# An antibody Fv against a bacterial FeoA-like protein

An arginine on a helix, flanked by hydrophobic side chains, is the landmark of this site on a bacterial ferrous iron transporter FeoA-like domain-containing protein. The binder is an antibody Fv, numbered sequentially along each chain. All structures and binding changes described here come from computational prediction rather than measurement.

Target sequence: MKLNELGKGETAMIDAFHLPFEIERRLLALGMTPGTTVDVVDRKGKGVMIVTVRGTRFAMGYNLTRNVDVTREVYHG

Starting design: VH: EVQLVQSGGGLVKPGGSLRLSCAASGITFSGYDASWVRQAPGKGLEWVSVIYLLGSTKYADSVKGRFTISRDNSKNTLYLQMNSLRAEDTAVYYCARGPEGAIPILLFAYWGQGTLVTVSS VL: DIQMTQSPSSLSASVGDRVTITCRASQSIYYDLNWYQQKPGKAPKLLIYAAYILQSGVPSRFSGSGSETEFTLTISSLHPDDFATYYCQQSYFLSPPTFGQGTKVEIK

Here is the predicted structure of the unmutated complex.
Amino acid sequence: MKLNELGKGETAMIDAFHLPFEIERRLLALGMTPGTTVDVVDRKGKGVMIVTVRGTRFAMGYNLTRNVDVTREVYHG
Amino acid sequence: EVQLVQSGGGLVKPGGSLRLSCAASGITFSGYDASWVRQAPGKGLEWVSVIYLLGSTKYADSVKGRFTISRDNSKNTLYLQMNSLRAEDTAVYYCARGPEGAIPILLFAYWGQGTLVTVSS
Amino acid sequence: DIQMTQSPSSLSASVGDRVTITCRASQSIYYDLNWYQQKPGKAPKLLIYAAYILQSGVPSRFSGSGSETEFTLTISSLHPDDFATYYCQQSYFLSPPTFGQGTKVEIK
Repeated sequence: MKLNELGKGETAMIDAFHLPFEIERRLLALGMTPGTTVDVVDRKGKGVMIVTVRGTRFAMGYNLTRNVDVTREVYHG
Repeated sequence: EVQLVQSGGGLVKPGGSLRLSCAASGITFSGYDASWVRQAPGKGLEWVSVIYLLGSTKYADSVKGRFTISRDNSKNTLYLQMNSLRAEDTAVYYCARGPEGAIPILLFAYWGQGTLVTVSS
Repeated sequence: DIQMTQSPSSLSASVGDRVTITCRASQSIYYDLNWYQQKPGKAPKLLIYAAYILQSGVPSRFSGSGSETEFTLTISSLHPDDFATYYCQQSYFLSPPTFGQGTKVEIK
């Protein structure tokens, strides 16, 4: 499923990116890598998400979140 | 307290050079996007250049080949080297840094006070 | 390059008025639109990013809306501190950032 399909309060693991190389490198440098957990803090409309990754908060646009594959998690370990 | 303190502006003749400086305190340039944005007198805002968090650079077509953006992480300072200056480069130049964690790129969260560059004969 | 067109170029309003400023992009930028406030002799200040997310410390009377090509900044009840020029700016990835021409909000 895609990251933008998650609701407020949901958690998922990042599986893959389908983004230009320069953008993927930036996400990697910010600690957003395949295997990393993402928590959805807030969701406004269909196109903007506020997420937490490794304790850091990010604002992510629709053009980004629709190109990130994730697997939903049902609890925090 | 976050501050971006700019220096290096002034009056220069066409074809001349200036180097602008932007020193940060309370935040860092290392690991963040940092940009120069200019505003001609009585006009709107125009993006000039960026150095991305990983160190690659990009320039507006109007300055490409004449301006060079750089940063010195040990001094926490952003620079703009301006060569072959033209009358249309006359503007207040602002340094700006992107916010923590904002994606996508080229969002201007922190701004310097501005430095006037005047290019006239 | 993506052209940004603001409307109106200027407006006059009184304290307490609802103010609406629009910004149109020459192509879809999805939600990648930011709003700035600038007072004379001062640097711009980020108000809203990603079309509608308030920057920290920005009063809740400011709100943003829109998507794709048409965006709106709204001030629900104008304060004396809000008389300024407002700029939209697109941050669509891989495109050079561009600003709207500005909207000057003046006291009536």

In the starting model, the target's Arg26 forms a salt bridge with heavy-chain Asp33, while heavy-chain Ile103 lies against Leu27, Leu30 and Leu64. The light chain covers the target's Pro20, Ile23, Tyr62 and Asn63 and the stretch from Lys44 to Val48. Each candidate is built on the current lead and compared with it.

## 1. Light-chain Y52D + F93D

With light-chain Y52D + F93D, predicted binding goes down. In the lead, Tyr52 of CDR-L2 touches the target's Val48 and hydrogen-bonds to the Lys44 backbone, while Phe93 of CDR-L3 covers Pro20, Ile23 and Asn63. The candidate cannot be placed reliably on the target, and neither aspartate can yet be singled out as the cause.

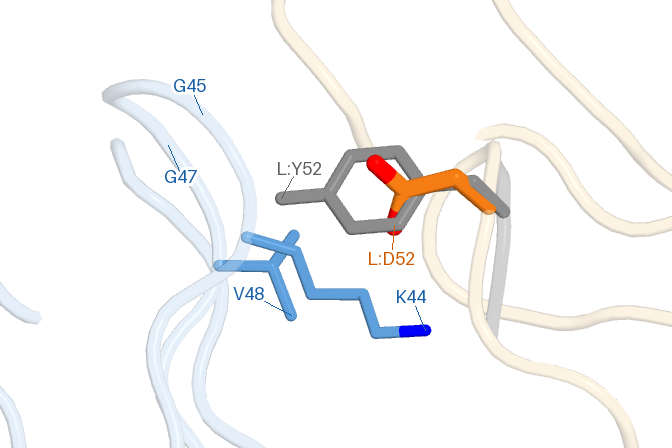
Light-chain Y52D overlaid on the earlier pose near target Lys44, Gly45 and Val48, with the old side chain gray, the new one orange and target residues blue. Throughout, dashed lines are the polar contacts of just the one model drawn; the description keeps to bonds found in a majority of the models.

## 2. Heavy-chain Y52F

The heavy-chain Y52F candidate has computed binding on par with the current lead. This CDR-H2 tyrosine only grazes the target's Arg26, and the phenylalanine rests against Glu22 instead. The hydroxyl appears dispensable, but the change is not kept.

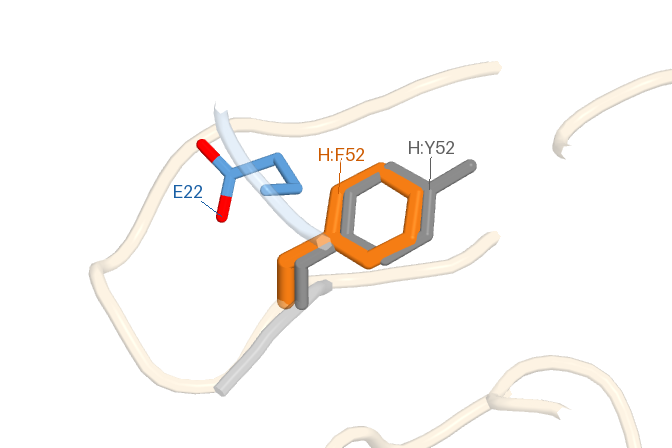
Heavy-chain Y52F beside target Glu22.

## 3. Light-chain Y92G

Swapped into the current lead, light-chain Y92G does not alter modelled binding. Tyr92 of CDR-L3 brushes the target's Asn63, whereas glycine makes no lasting contact. The ring seems to contribute little at this stage, and the lead stands.

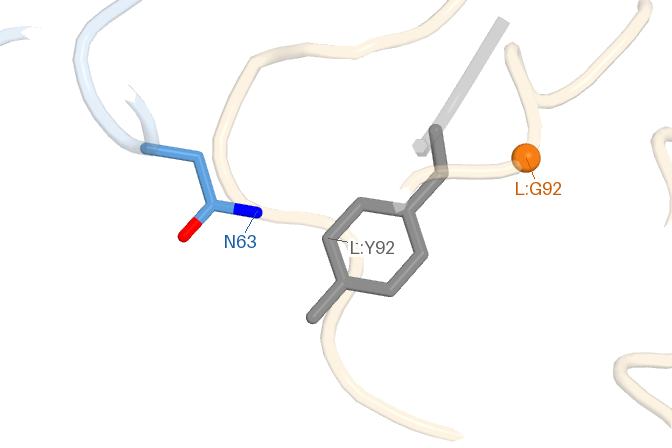
Light-chain Y92G beside target Asn63.

## 4. Heavy-chain L54K

Heavy-chain L54K probably impairs binding, according to the prediction. Leu54 of CDR-H2 lies against the target's Arg25 and Ala29, and the lysine candidate yields no dependable complex. A positive charge plausibly suits this arginine-bearing helix less well than a hydrophobic side chain, so leucine stays.

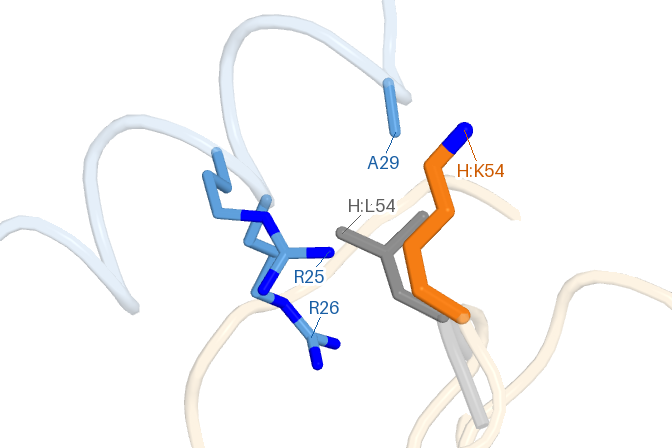
Heavy-chain L54K overlaid on the earlier pose near target Arg25, Arg26 and Ala29.

## 5. Light-chain Y52D

On its own, light-chain Y52D is predicted to strengthen binding greatly. Where tyrosine met the target's Lys44 and Val48, aspartate sits against Gly45 and hydrogen-bonds to the Lys46 backbone. A short acidic side chain may fit this lysine-bearing loop better, although no salt bridge is modelled. Across the interface, the backbone of heavy-chain Gly101 gains a hydrogen bond to Arg26, and light-chain Tyr92 and Leu94 settle against Asn63 and Glu22.

This candidate becomes the current lead. It also implicates F93D as the liability in the first candidate.

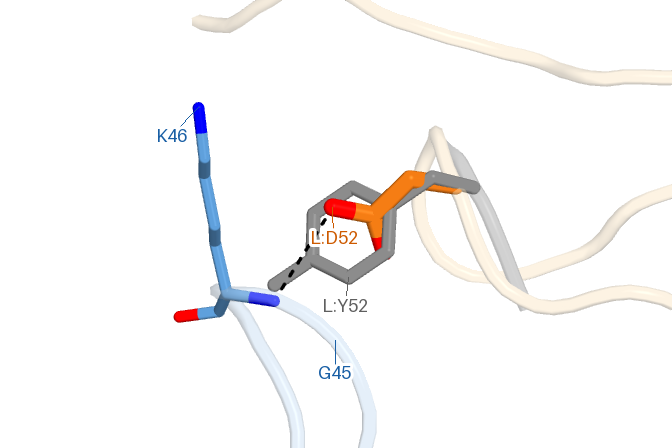
Light-chain Y52D beside target Gly45 and Lys46.

## 6. Heavy-chain A102P

With heavy-chain A102P, computed binding stays put. Ala102 of CDR-H3 skims several target residues, including Leu27, Leu30 and Phe58. Proline makes firmer contact with Phe58, but the hydrogen bond from heavy-chain Gly101 to Arg26 disappears. Gain and loss may cancel, and the change is not adopted here.

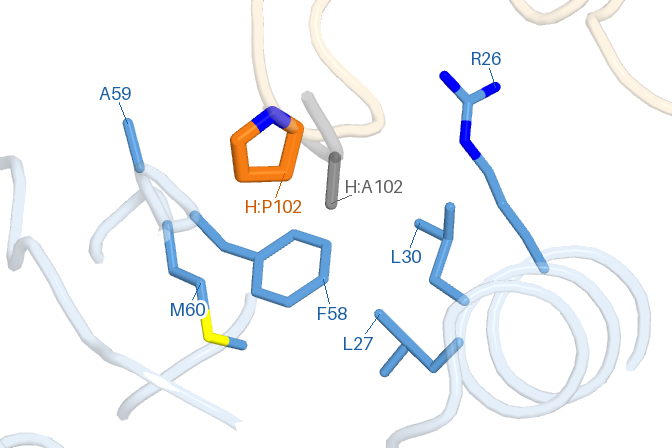
Heavy-chain A102P among target Arg26, Leu27, Leu30 and Phe58.

## 7. Heavy-chain A102W + light-chain F93Q

The candidate carrying heavy-chain A102W + light-chain F93Q is predicted to bind far more weakly than the current lead. Despite its bulk, tryptophan only grazes the target's Arg26 and Phe58. Glutamine gives up the contacts of Phe93 with Leu19, Pro20, Ile23 and Asn63, and the Gly101 hydrogen bond is again lost. Crowding in CDR-H3 or an uncovered hydrophobic patch could each be responsible, and both changes are discarded.

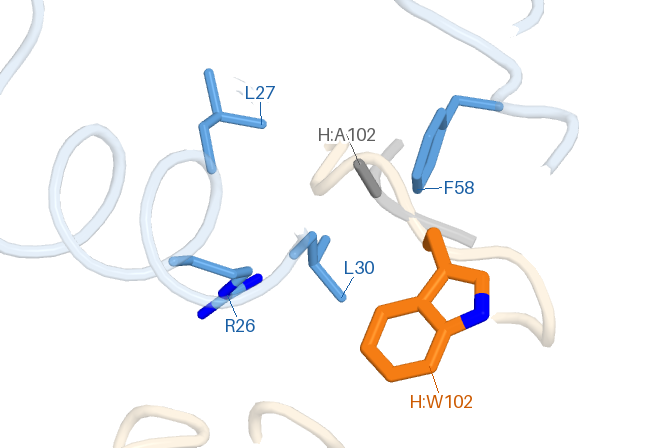
Heavy-chain A102W near target Arg26, Leu27, Leu30 and Phe58.

## 8. Heavy-chain L106Y + light-chain Y30G

Introduced together, heavy-chain L106Y + light-chain Y30G boost modelled binding. Position 106 of CDR-H3 makes no persistent target contact with either side chain. In CDR-L1, Tyr30 touches the target's Tyr62 and Asn63 and hydrogen-bonds to Arg66, whereas glycine merely brushes Tyr62 and Asn63.

These local contacts do not explain the gain, but the interface shifts elsewhere. Heavy-chain Tyr52 and Ser56 engage Glu22 and Ile103 meets Leu27, while the Gly101 hydrogen bond and some light-chain Leu94 contacts lapse. The Fv may seat differently, though neither change can be credited alone. Both enter the current lead.

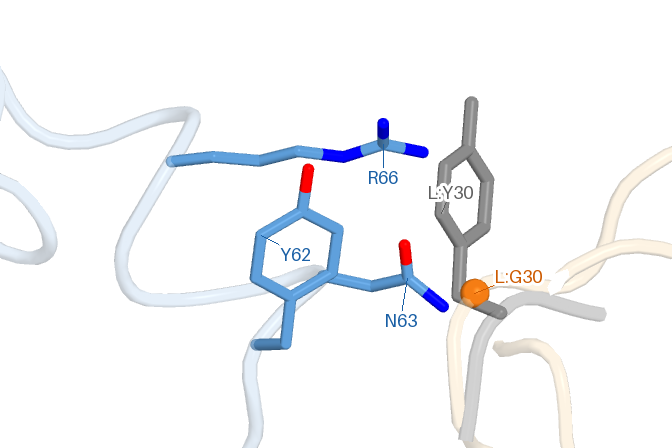
Light-chain Y30G beside target Tyr62, Asn63 and Arg66.

## 9. Light-chain G30H

Light-chain G30H is expected to impair binding. Histidine restores close contact with the target's Tyr62 and Asn63, but hydrogen bonds are lost from the light-chain Ile29 backbone to Asn63 and from light-chain Tyr49 to Lys44. A ring here may hinder the close approach that glycine allows, which would also fit the previous result. Glycine is retained.

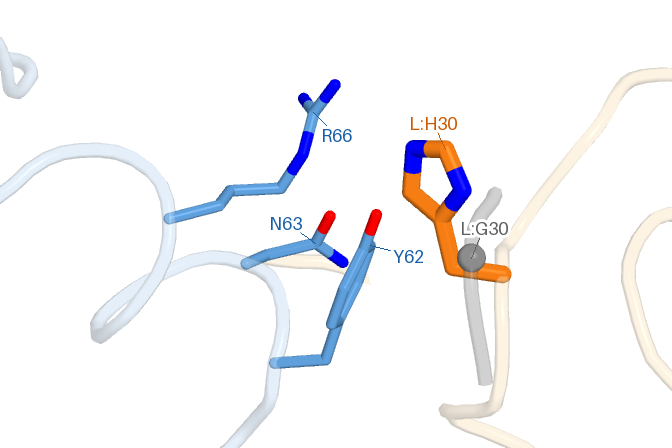
Light-chain G30H beside target Tyr62, Asn63 and Arg66.

## 10. Light-chain Y31T

Light-chain Y31T is predicted to leave binding essentially unchanged. Tyr31 of CDR-L1 spans the target's Lys46, Gly47 and Tyr62, while threonine reaches only Gly47. The extra reach of the ring appears unnecessary, though the lead keeps it.

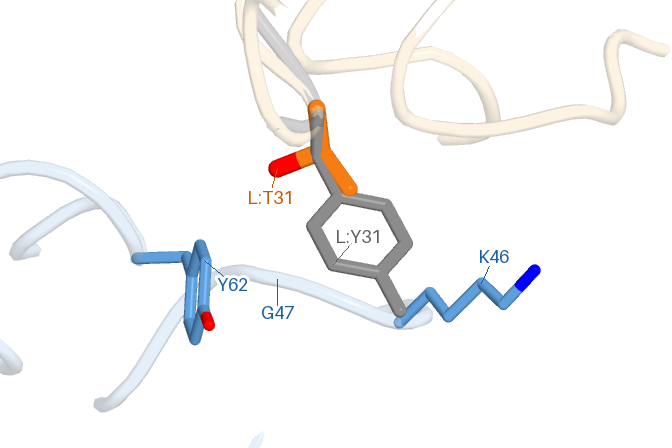
Light-chain Y31T beside target Lys46, Gly47 and Tyr62.

## 11. Light-chain F93D

With light-chain F93D alone, computed binding falls. Phe93 fills a largely hydrophobic patch formed by the target's Leu19, Pro20, Ile23, Asn63 and Leu64, where aspartate manages only a glancing contact with Ile23. Heavy-chain Ile103 also leaves Leu27, Leu30 and Phe58 for Ala59. The ring probably anchors the interface, consistent with the predicted losses in both earlier candidates that replace it. Phenylalanine stays.

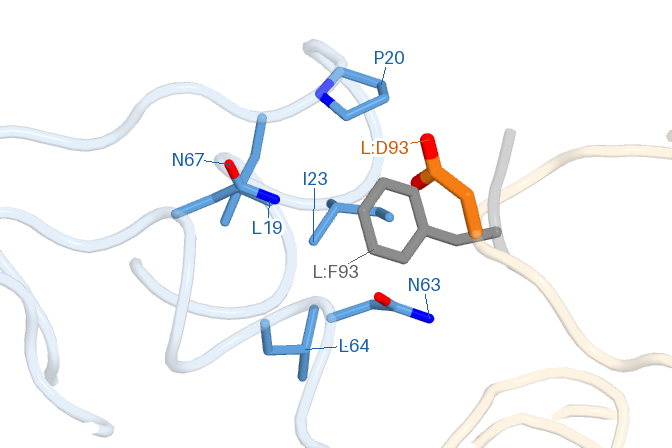
Light-chain F93D among target Leu19, Pro20, Ile23, Asn63 and Leu64.

## 12. Heavy-chain G101F + light-chain Y92Q

For heavy-chain G101F + light-chain Y92Q, modelled binding is much weaker than that of the current lead. Gly101 of CDR-H3 skims the target's Phe58, and phenylalanine lands on Ala59 instead. Glutamine abandons the Tyr92 contact with Asn63 and just reaches Arg66. Light-chain Asp32 and Ser91 gain hydrogen bonds to Asn63, but the heavy chain loses contacts with Glu22, Leu27 and Ala29.

The earlier tolerance of Y92G makes bulk at position 101 the likelier cause, though that comparison involves a different lead. Neither change is kept.

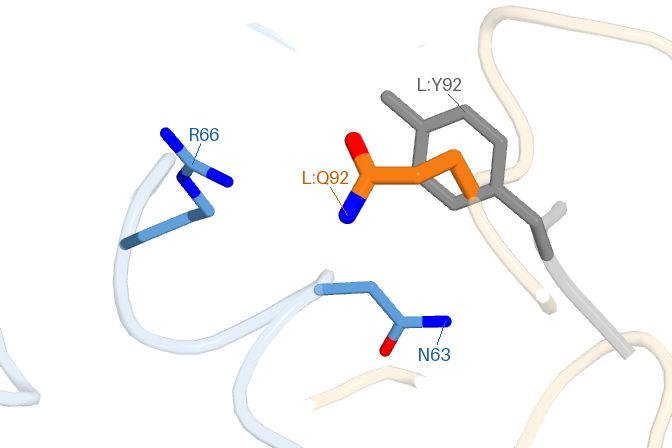
Light-chain Y92Q beside target Asn63 and Arg66.

## 13. Heavy-chain A102P

Swapped into the current lead, heavy-chain A102P boosts predicted binding. Ala102 now has no stable target contact, whereas proline nestles against the target's Leu30 and Phe58 and hydrogen-bonds to Arg26 through its backbone. Its compact ring may both fill the space and stiffen CDR-H3.

The same change is neutral in candidate 6, where it costs the Gly101 hydrogen bond. This lead already lacks that bond, which may explain the difference. Proline is carried forward.

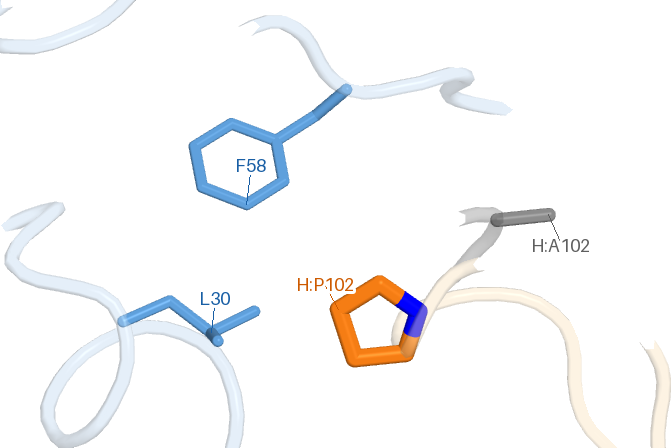
Heavy-chain A102P beside target Leu30 and Phe58.

## 14. Heavy-chain S56E

Heavy-chain S56E probably makes no difference to computed binding. Ser56 of CDR-H2 hydrogen-bonds to the target's Glu22, and glutamate puts a like charge there instead. Heavy-chain Tyr52 also lets go of Glu22, and Ile105 moves from Ile23 to Arg26. The expected repulsion has no evident cost, perhaps because the side chains have room to adjust. Serine remains.

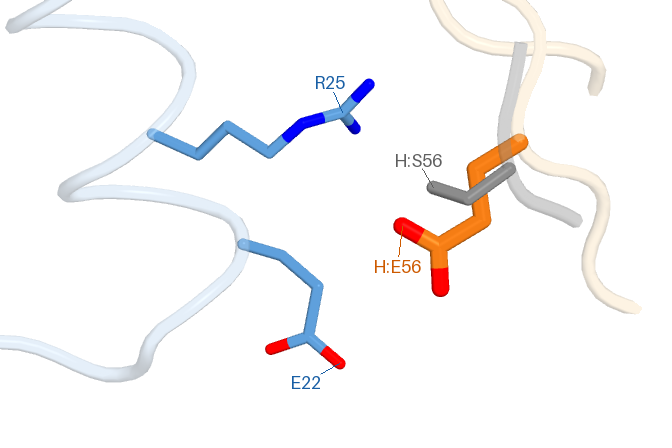
Heavy-chain S56E near target Glu22 and Arg25.

## 15. Heavy-chain I103R + P104L

Heavy-chain I103R + P104L is predicted to weaken binding sharply. Ile103 of CDR-H3 sits against the target's Leu27, Leu30 and Phe58, whereas arginine only brushes Arg26 and Leu30. Position 104 touches the target lightly as either proline or leucine, and neighbouring Pro102 and Ile105 lose their hydrophobic contacts. A positive charge in a nonpolar pocket beside Arg26 is a plausible cause, but so is a reshaped loop. Both changes are dropped.

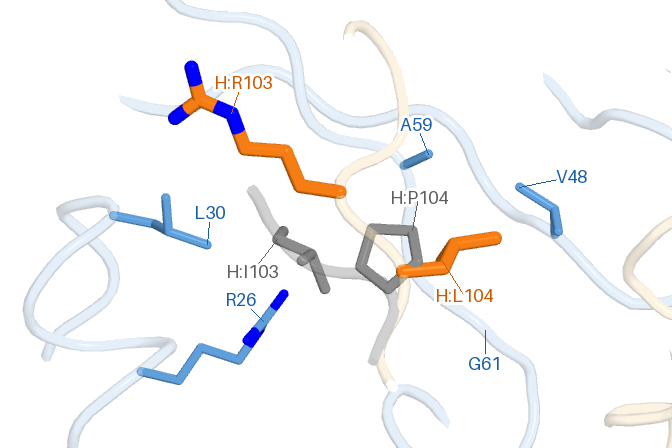
Heavy-chain I103R + P104L near target Arg26, Leu30, Val48 and Ala59.

## 16. Heavy-chain D33E

With heavy-chain D33E, modelled binding drops steeply. Asp33 of CDR-H1 forms the salt bridge with the target's Arg26, but glutamate holds no consistent target contact, and the hydrogen bond from heavy-chain Ser56 to Glu22 also goes. Since the charge is preserved, the extra methylene probably misplaces the carboxylate. Aspartate is retained.

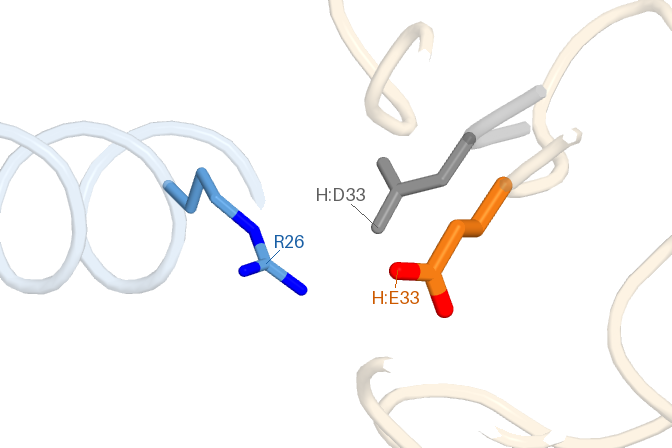
Heavy-chain D33E beside target Arg26.

## What the predictions favor

The best design is candidate 13, carrying heavy-chain A102P + L106Y and light-chain Y30G + Y52D. Its interface is modelled with confidence, and its predicted binding is far stronger than that of the starting design.

Final design: VH: EVQLVQSGGGLVKPGGSLRLSCAASGITFSGYDASWVRQAPGKGLEWVSVIYLLGSTKYADSVKGRFTISRDNSKNTLYLQMNSLRAEDTAVYYCARGPEGPIPIYLFAYWGQGTLVTVSS VL: DIQMTQSPSSLSASVGDRVTITCRASQSIGYDLNWYQQKPGKAPKLLIYAADILQSGVPSRFSGSGSETEFTLTISSLHPDDFATYYCQQSYFLSPPTFGQGTKVEIK

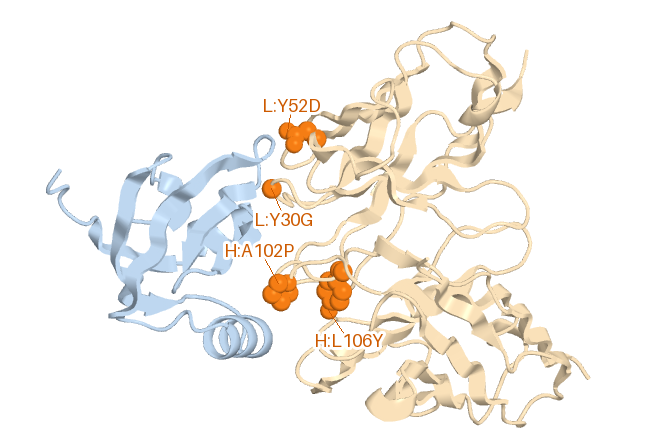
The final complex, with the target pale blue, the binder pale orange and side chains that differ from the start shown as orange spheres.

On the heavy chain, the predictions favor aspartate specifically at position 33, paired with the target's Arg26, and hydrophobic leucine at 54, against Arg25 and Ala29. The surface formed by Leu27, Leu30 and Phe58 appears to suit compact nonpolar residues: Ile103 and, depending on the surrounding design, Pro102.

On the light chain, they favor phenylalanine at 93 over the target's Leu19, Pro20 and Ile23, aspartate at 52 against the Gly45–Lys46 loop, and glycine at 30 beside Tyr62 and Asn63. Light-chain positions 31 and 92 and heavy-chain positions 52 and 56 each tolerate the single change tried.

The predictions argue against lengthening heavy-chain Asp33, placing lysine at heavy-chain 54, putting histidine at light-chain 30 or making light-chain 93 polar. On the less certain evidence of paired changes, they also discourage large aromatics at heavy-chain 101 and 102 and a positive charge at 103.